# Reshaping a minibinder for a Commensalibacter immunity protein

The target is immunity protein 8 of a polymorphic toxin system from Commensalibacter communis: MFITGHNFTIEIYKNLLLSEQDDIEFYLHYKGKVYFGWAFTIKAIYSIMEKDKHTGESANGNFFWATDMIIVREMNEKILLETINHIINKEPELIDHMFSIIK

The starting binder has 91 residues: SRNEDIEQIRKLRGMLDEAENDEEVREAMDAMMELVEVIKGENPTEQQKEILAKIEKTISDYKAASDEEKPEVVEQLLDRWRKLRMAIPPN

The predicted pose of the binder on its target:
Amino acid sequence: MFITGHNFTIEIYKNLLLSEQDDIEFYLHYKGKVYFGWAFTIKAIYSIMEKDKHTGESANGNFFWATDMIIVREMNEKILLETINHIINKEPELIDHMFSIIK
Amino acid sequence: SRNEDIEQIRKLRGMLDEAENDEEVREAMDAMMELVEVIKGENPTEQQKEILAKIEKTISDYKAASDEEKPEVVEQLLDRWRKLRMAIPPN
Repeated sequence: MFITGHNFTIEIYKNLLLSEQDDIEFYLHYKGKVYFGWAFTIKAIYSIMEKDKHTGESANGNFFWATDMIIVREMNEKILLETINHIINKEPELIDHMFSIIK
Repeated sequence: SRNEDIEQIRKLRGMLDEAENDEEVREAMDAMMELVEVIKGENPTEQQKEILAKIEKTISDYKAASDEEKPEVVEQLLDRWRKLRMAIPPN
């Protein structure tokens, strides 16, 4: 599944109904480079931390951290596009800090 | 390598998510165990060793689980698989 912005493309493993997903891993294609990305909602993070409380992981659910992560208000194409578009055009220096380059 | 491990972790999560029966779940689990052995050979961190052991136990639990228990064990495996991805350090 491909979500095309003005000067970037978001690639997701398969065609998904994004509104049904709590977290999505993606590839970001930008200026001939490819990056790992991982989008979470607040609901997804809360659910993971609650599970960790029961398993004892992440200091009994006291923190959450992931590499290549962005947190989005809702999981949908509009929000993902607006988020990546904002970063690329307003805060381009953050790309290499937020997302791991593949190639 | 780090990038290859991350790509395989993503693919195997998808494979398990798409599994519709016991045979497909077991196929995904076999592939997951292959990656577990690869990561063990890459000088894993203590956090990685801990989550890899939990993944192995969860796969073993699936094989011993009743049909009623299996969906919950798969959910637990997906949760632990996400923890493995989280345990991959930044560049």

The site spans target strands bearing acidic D23 and E25 and aromatic Y27, F36, W38 and F40, plus a helix carrying I48, K51 and D52 and nearby loops. The binder meets it mainly through helices 1 and 4. Every structure and change in binding here is computed, not measured.

Each mutant is made from, and compared with, the best design so far. Substitutions always refer to the binder.

## R85A

Is R85A likely to strengthen binding?

Prediction: No, it probably weakens it greatly. From helix 4, R85 forms salt bridges with target E25 and D68, hydrogen-bonds to T67 and lies against W38. Alanine has neither the charge nor the reach, and the mutant cannot be placed reliably on the target.

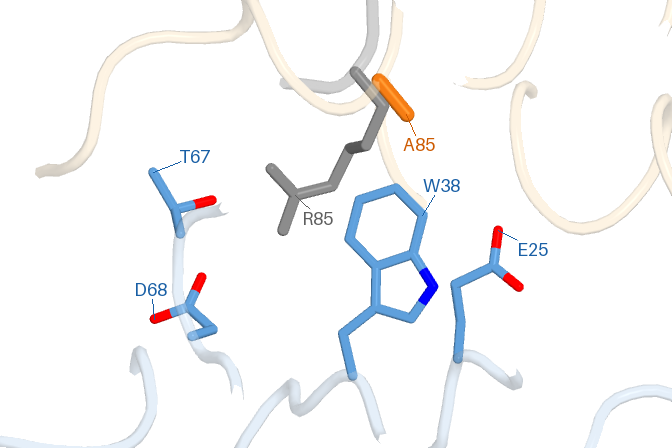
R85A near target E25, W38, T67 and D68, with the old side chain gray, the new one orange and target residues blue. These views use one predicted model apiece and draw its polar contacts as dashes; the description keeps to bonds found in a majority of the models.

## R10M

What does R10M do to target engagement?

Prediction: Engagement is probably stronger. In helix 1, R10 rests against target E25 and Y27 without forming a salt bridge. Methionine keeps those neighbours and adds F26 and F36, while binder K11 reaches target Y13. A flexible, nonpolar chain seems to suit this aromatic patch. R10M carries forward.

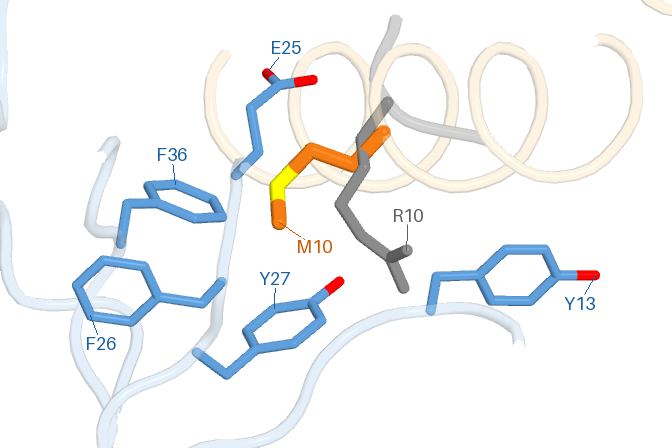
R10M beside target Y13, E25, F26, Y27 and F36.

## N3H/M10D/K11E

Does N3H/M10D/K11E improve binding?

Prediction: No, it makes binding far worse. These helix 1 substitutions disturb N3 against target F36, M10 on the aromatic patch and K11 against Y13. No dependable complex emerges. Aspartate near target E25 is a plausible culprit, but the effects cannot be separated.

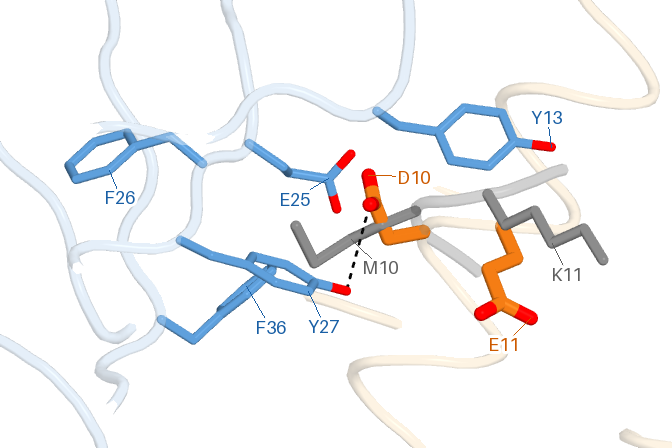
M10D and K11E near target Y13, E25, F26, Y27 and F36.

## R85Q

Could you say whether R85Q is favourable for binding?

Prediction: It is strongly unfavourable. Glutamine can hydrogen-bond but cannot replace the salt bridges to target E25 and D68, and the binder's placement again becomes uncertain. Together with alanine, this suggests the position needs arginine's charge and reach.

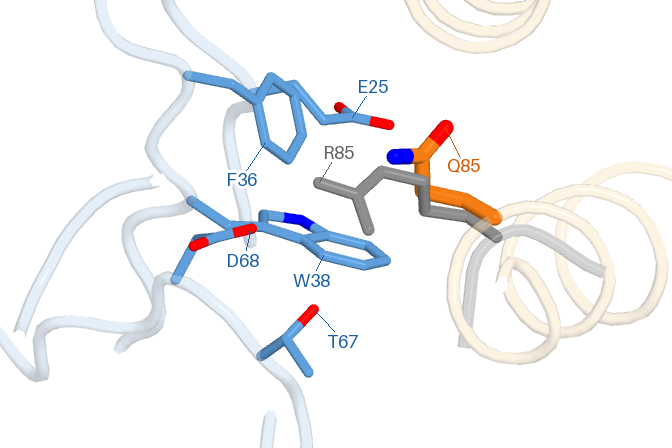
R85Q beside target E25, F36, W38, T67 and D68.

## K83F

Is the K83F mutant likely to gain or lose affinity?

Prediction: It is likely to lose a great deal. K83, in helix 4, pairs with target D52. Phenylalanine touches D52 and E57 but offers these acids no countercharge. Binder R82 also loses its salt bridge to target D23.

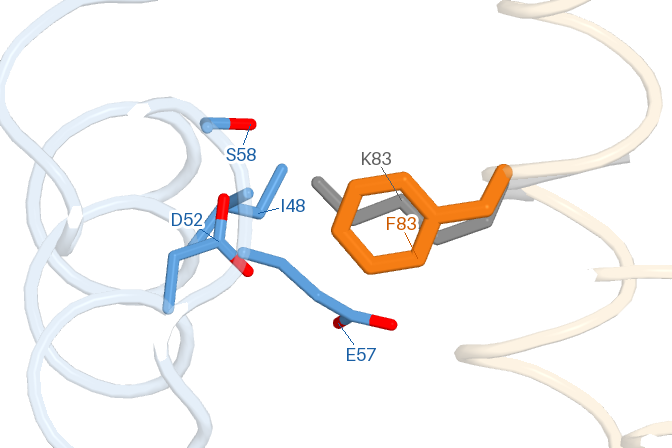
K83F near target I48, D52, E57 and S58.

## K83M

Would you expect K83M to destabilise the complex?

Prediction: Yes, it likely does. Methionine touches target E57 but gives up the D52 salt bridge. Binder R82 loses its pairing with target D23, and R13 its hydrogen bond to that residue's backbone. Methionine resembles lysine in shape, so the missing charge probably matters.

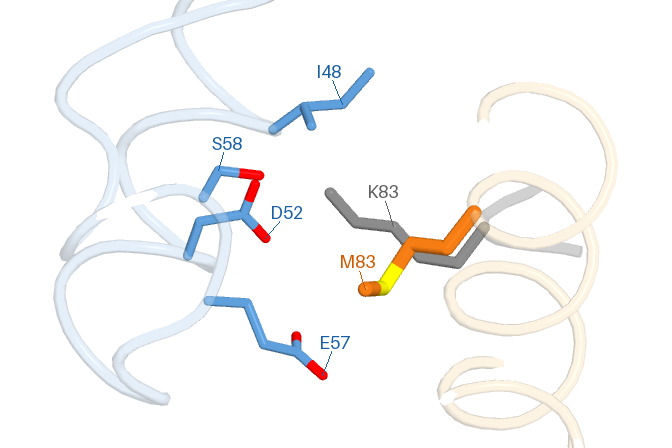
K83M near target I48, D52, E57 and S58.

## K11R

Is K11R likely to strengthen binding?

Prediction: No, it is probably neutral. Both long, positive side chains lie against target Y13, and arginine adds no new partner. K11 stays.

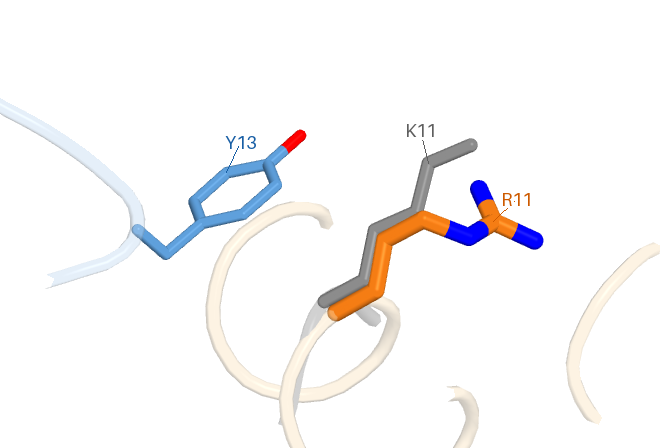
K11R beside target Y13.

## R2H/R82E

How does R2H/R82E affect target engagement?

Prediction: Engagement is probably much weaker. R2, at the start of helix 1, only grazes the target, whereas R82 in helix 4 pairs with target D23 and lies against W38 and I48. The mutant finds no convincing placement. Charge reversal opposite D23 is the likelier cause, though it is not tested alone.

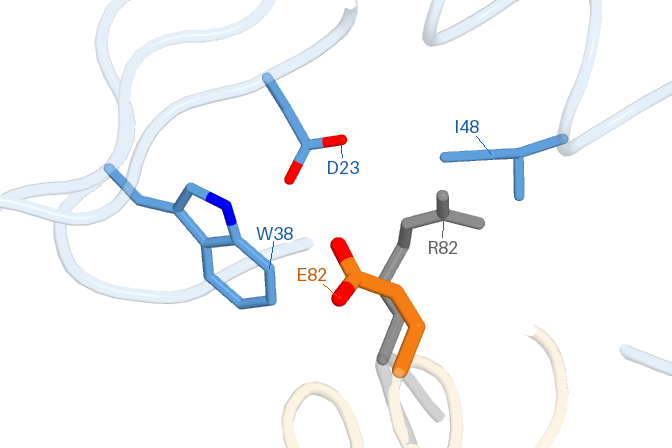
R82E near target D23, W38 and I48.

## R13V/K54R/R85Q

Does R13V/K54R/R85Q improve binding?

Prediction: No, binding becomes far worse. Valine cannot reproduce R13's salt bridges from helix 1 to target D23 and E25, while K54R keeps the helix 3 charge that pairs with target E57. The bound arrangement is unresolved. R85Q does comparable damage alone, so we learn little about its companions.

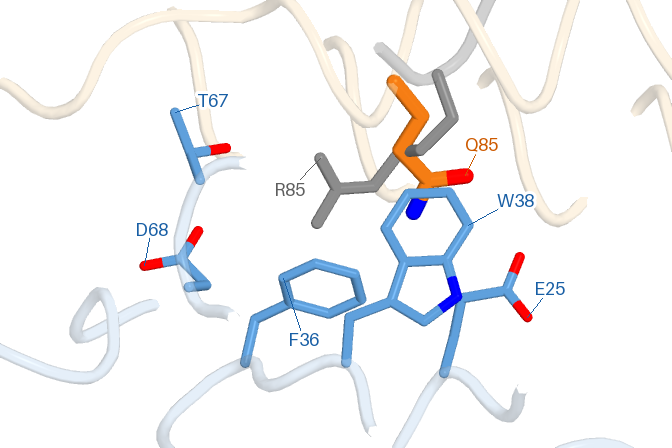
R85Q near target E25, F36, W38, T67 and D68.

## E18D/P90I

Is E18D/P90I a favourable change for binding?

Prediction: No, it is unfavourable. In helix 1, D18 keeps glutamate's contact with target K14 and its hydrogen bond to the N15 backbone, and adds L16. In the binder's terminal loop, isoleucine trades proline's contact with target T67 for F36 and S100. These contacts do not explain the loss.

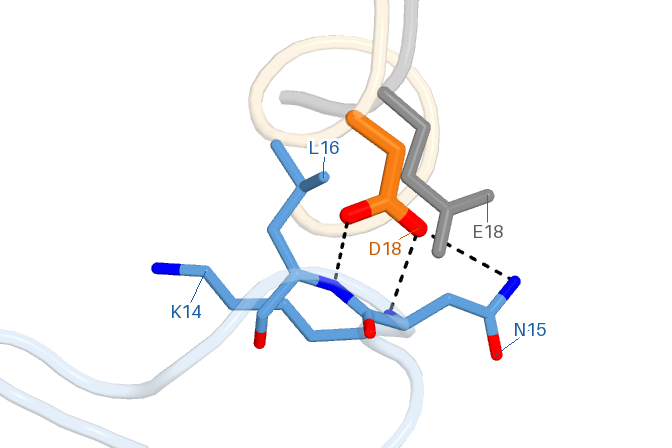
E18D beside target K14, N15 and L16.

## E18N/T58V

Should E18N/T58V gain or lose affinity?

Prediction: It is likely to gain. N18 keeps glutamate's contacts and adds a hydrogen bond to the target's Y13 backbone, plausibly because an amide can donate as well as accept. Binder M10 now reaches Y13, although K54 loses its pairing with target E57. Position 58, in helix 3, has no lasting target contact either way. Neither substitution is tested alone, and both carry forward.

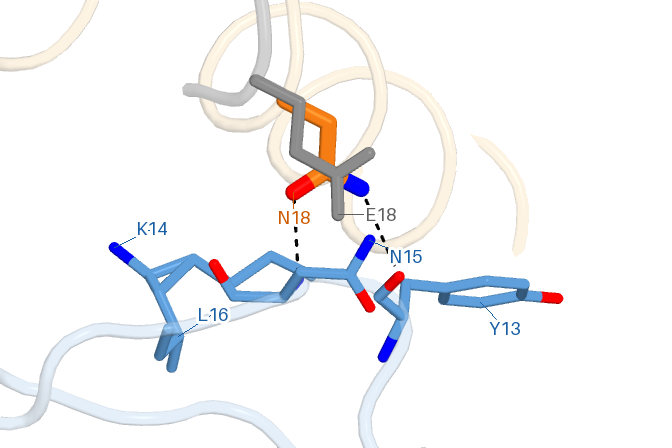
E18N beside target Y13, K14, N15 and L16.

## E75D

Would you expect E75D to destabilise the complex?

Prediction: No, stability likely stays about the same. Shortening this helix 4 acid removes its salt bridge with target K51, which therefore seems dispensable. E75 stays.

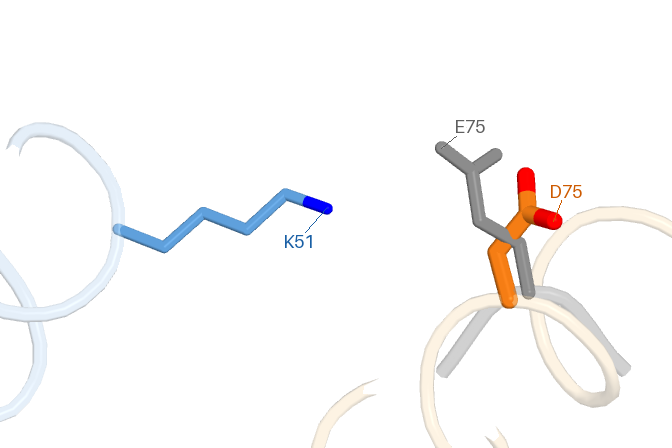
E75D near target K51.

## R2N/D5T/I9M

Is R2N/D5T/I9M likely to strengthen binding?

Prediction: Yes, likely. Yet none of the new helix 1 residues holds onto the target, and of the old ones only R2 brushes it. Elsewhere, binder P90 gains target F36 and S100, and R85 settles against E25 but loses its hydrogen bond to T67. Binder R13 loses its E25 salt bridge. The benefit may be indirect, and no single substitution can be credited. All three carry forward.

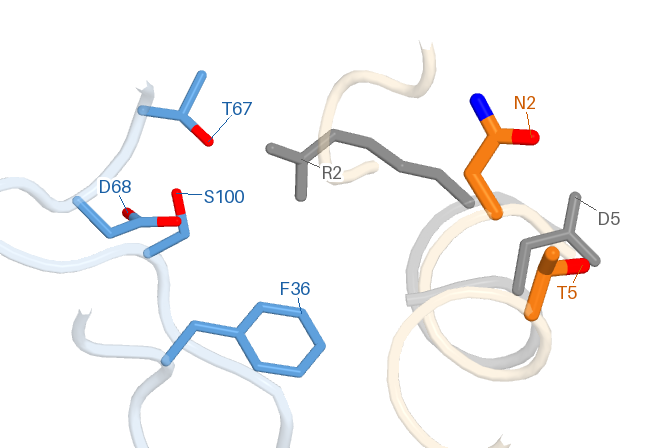
R2N and D5T near target F36, T67, D68 and S100.

## D79A

What follows for target engagement from D79A?

Prediction: Probably little change. Alanine in helix 4 gives up aspartate's salt bridge with target K51 and hardly reaches it. Binder R13 regains target E25, and K83 hydrogen-bonds to target S58, perhaps compensating. D79 stays.

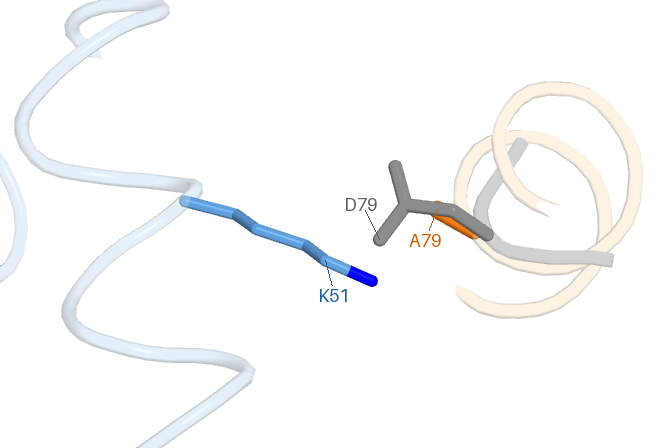
D79A beside target K51.

## R26E

Does R26E improve binding?

Prediction: No, it is roughly neutral. Neither side chain at this helix 2 position maintains contact with the target, which probably explains why reversing the charge is tolerated. R26 stays.

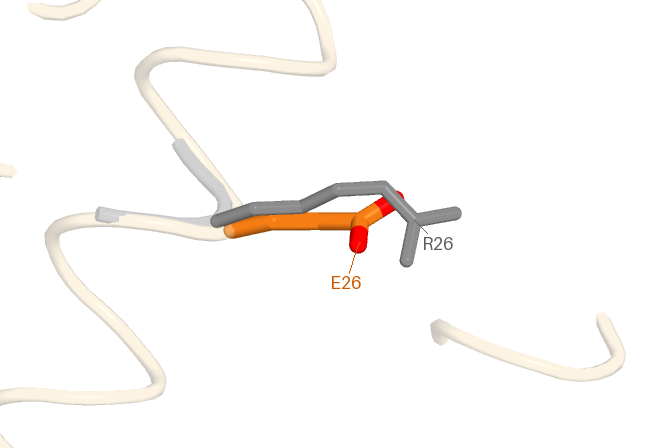
R26E, with no target residue close enough to be drawn.

## M10N/M86F

Could you say whether M10N/M86F favours binding?

Prediction: It is strongly unfavourable. N10 hydrogen-bonds to target Y27 but loses methionine's contacts with F26 and F36, and binder N3 and E7 also leave F36. In helix 4, F86 keeps methionine's partners, target W38, F40 and F64, and adds A66. Poorer aromatic packing by helix 1 may be responsible, or the rigid ring at 86 may shift the binder.

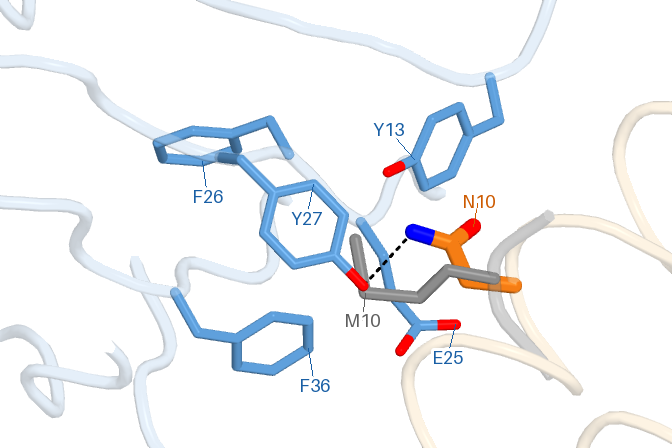
M10N beside target Y13, E25, F26, Y27 and F36.

## What this target wants from a binder

The best design overall carries R2N/D5T/I9M/R10M/E18N/T58V and is predicted to bind far better than the start: SNNETIEQMMKLRGMLDNAENDEEVREAMDAMMELVEVIKGENPTEQQKEILAKIEKVISDYKAASDEEKPEVVEQLLDRWRKLRMAIPPN

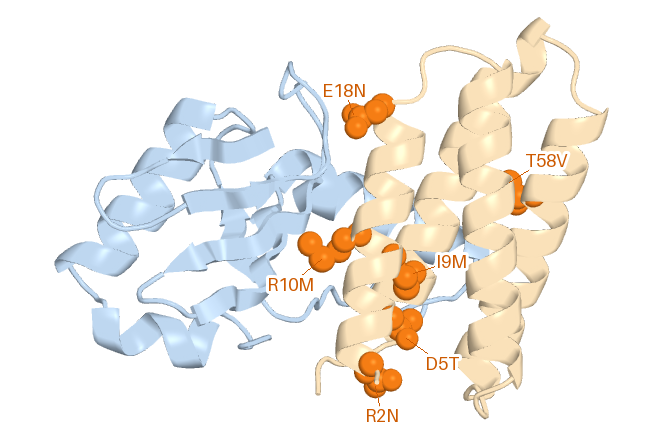
The final complex, with the target pale blue, the binder pale orange and side chains that differ from the start as orange spheres.

The predictions favour nonpolar packing on the target's aromatic rings, flanked by positive charges facing its acids. Binder M10 suits the patch around target F26, Y27 and F36, while M86 covers W38, F40 and F64, though its role is not isolated.

The clearest charge preferences are binder R85 opposite target E25 and K83 opposite D52. Binder R13 and R82 both pair with target D23 and look worth keeping, on less direct evidence. Asparagine at 18, hydrogen-bonded to the target's loop backbone, belongs to a favoured pair of substitutions.

The predictions tolerate lysine or arginine at 11, charge reversal at 26, and losing the target K51 salt bridge from either 75 or 79. They argue against removing the charge at 83 or 85 and, more tentatively, against an acid at 82 or a short polar side chain at 10.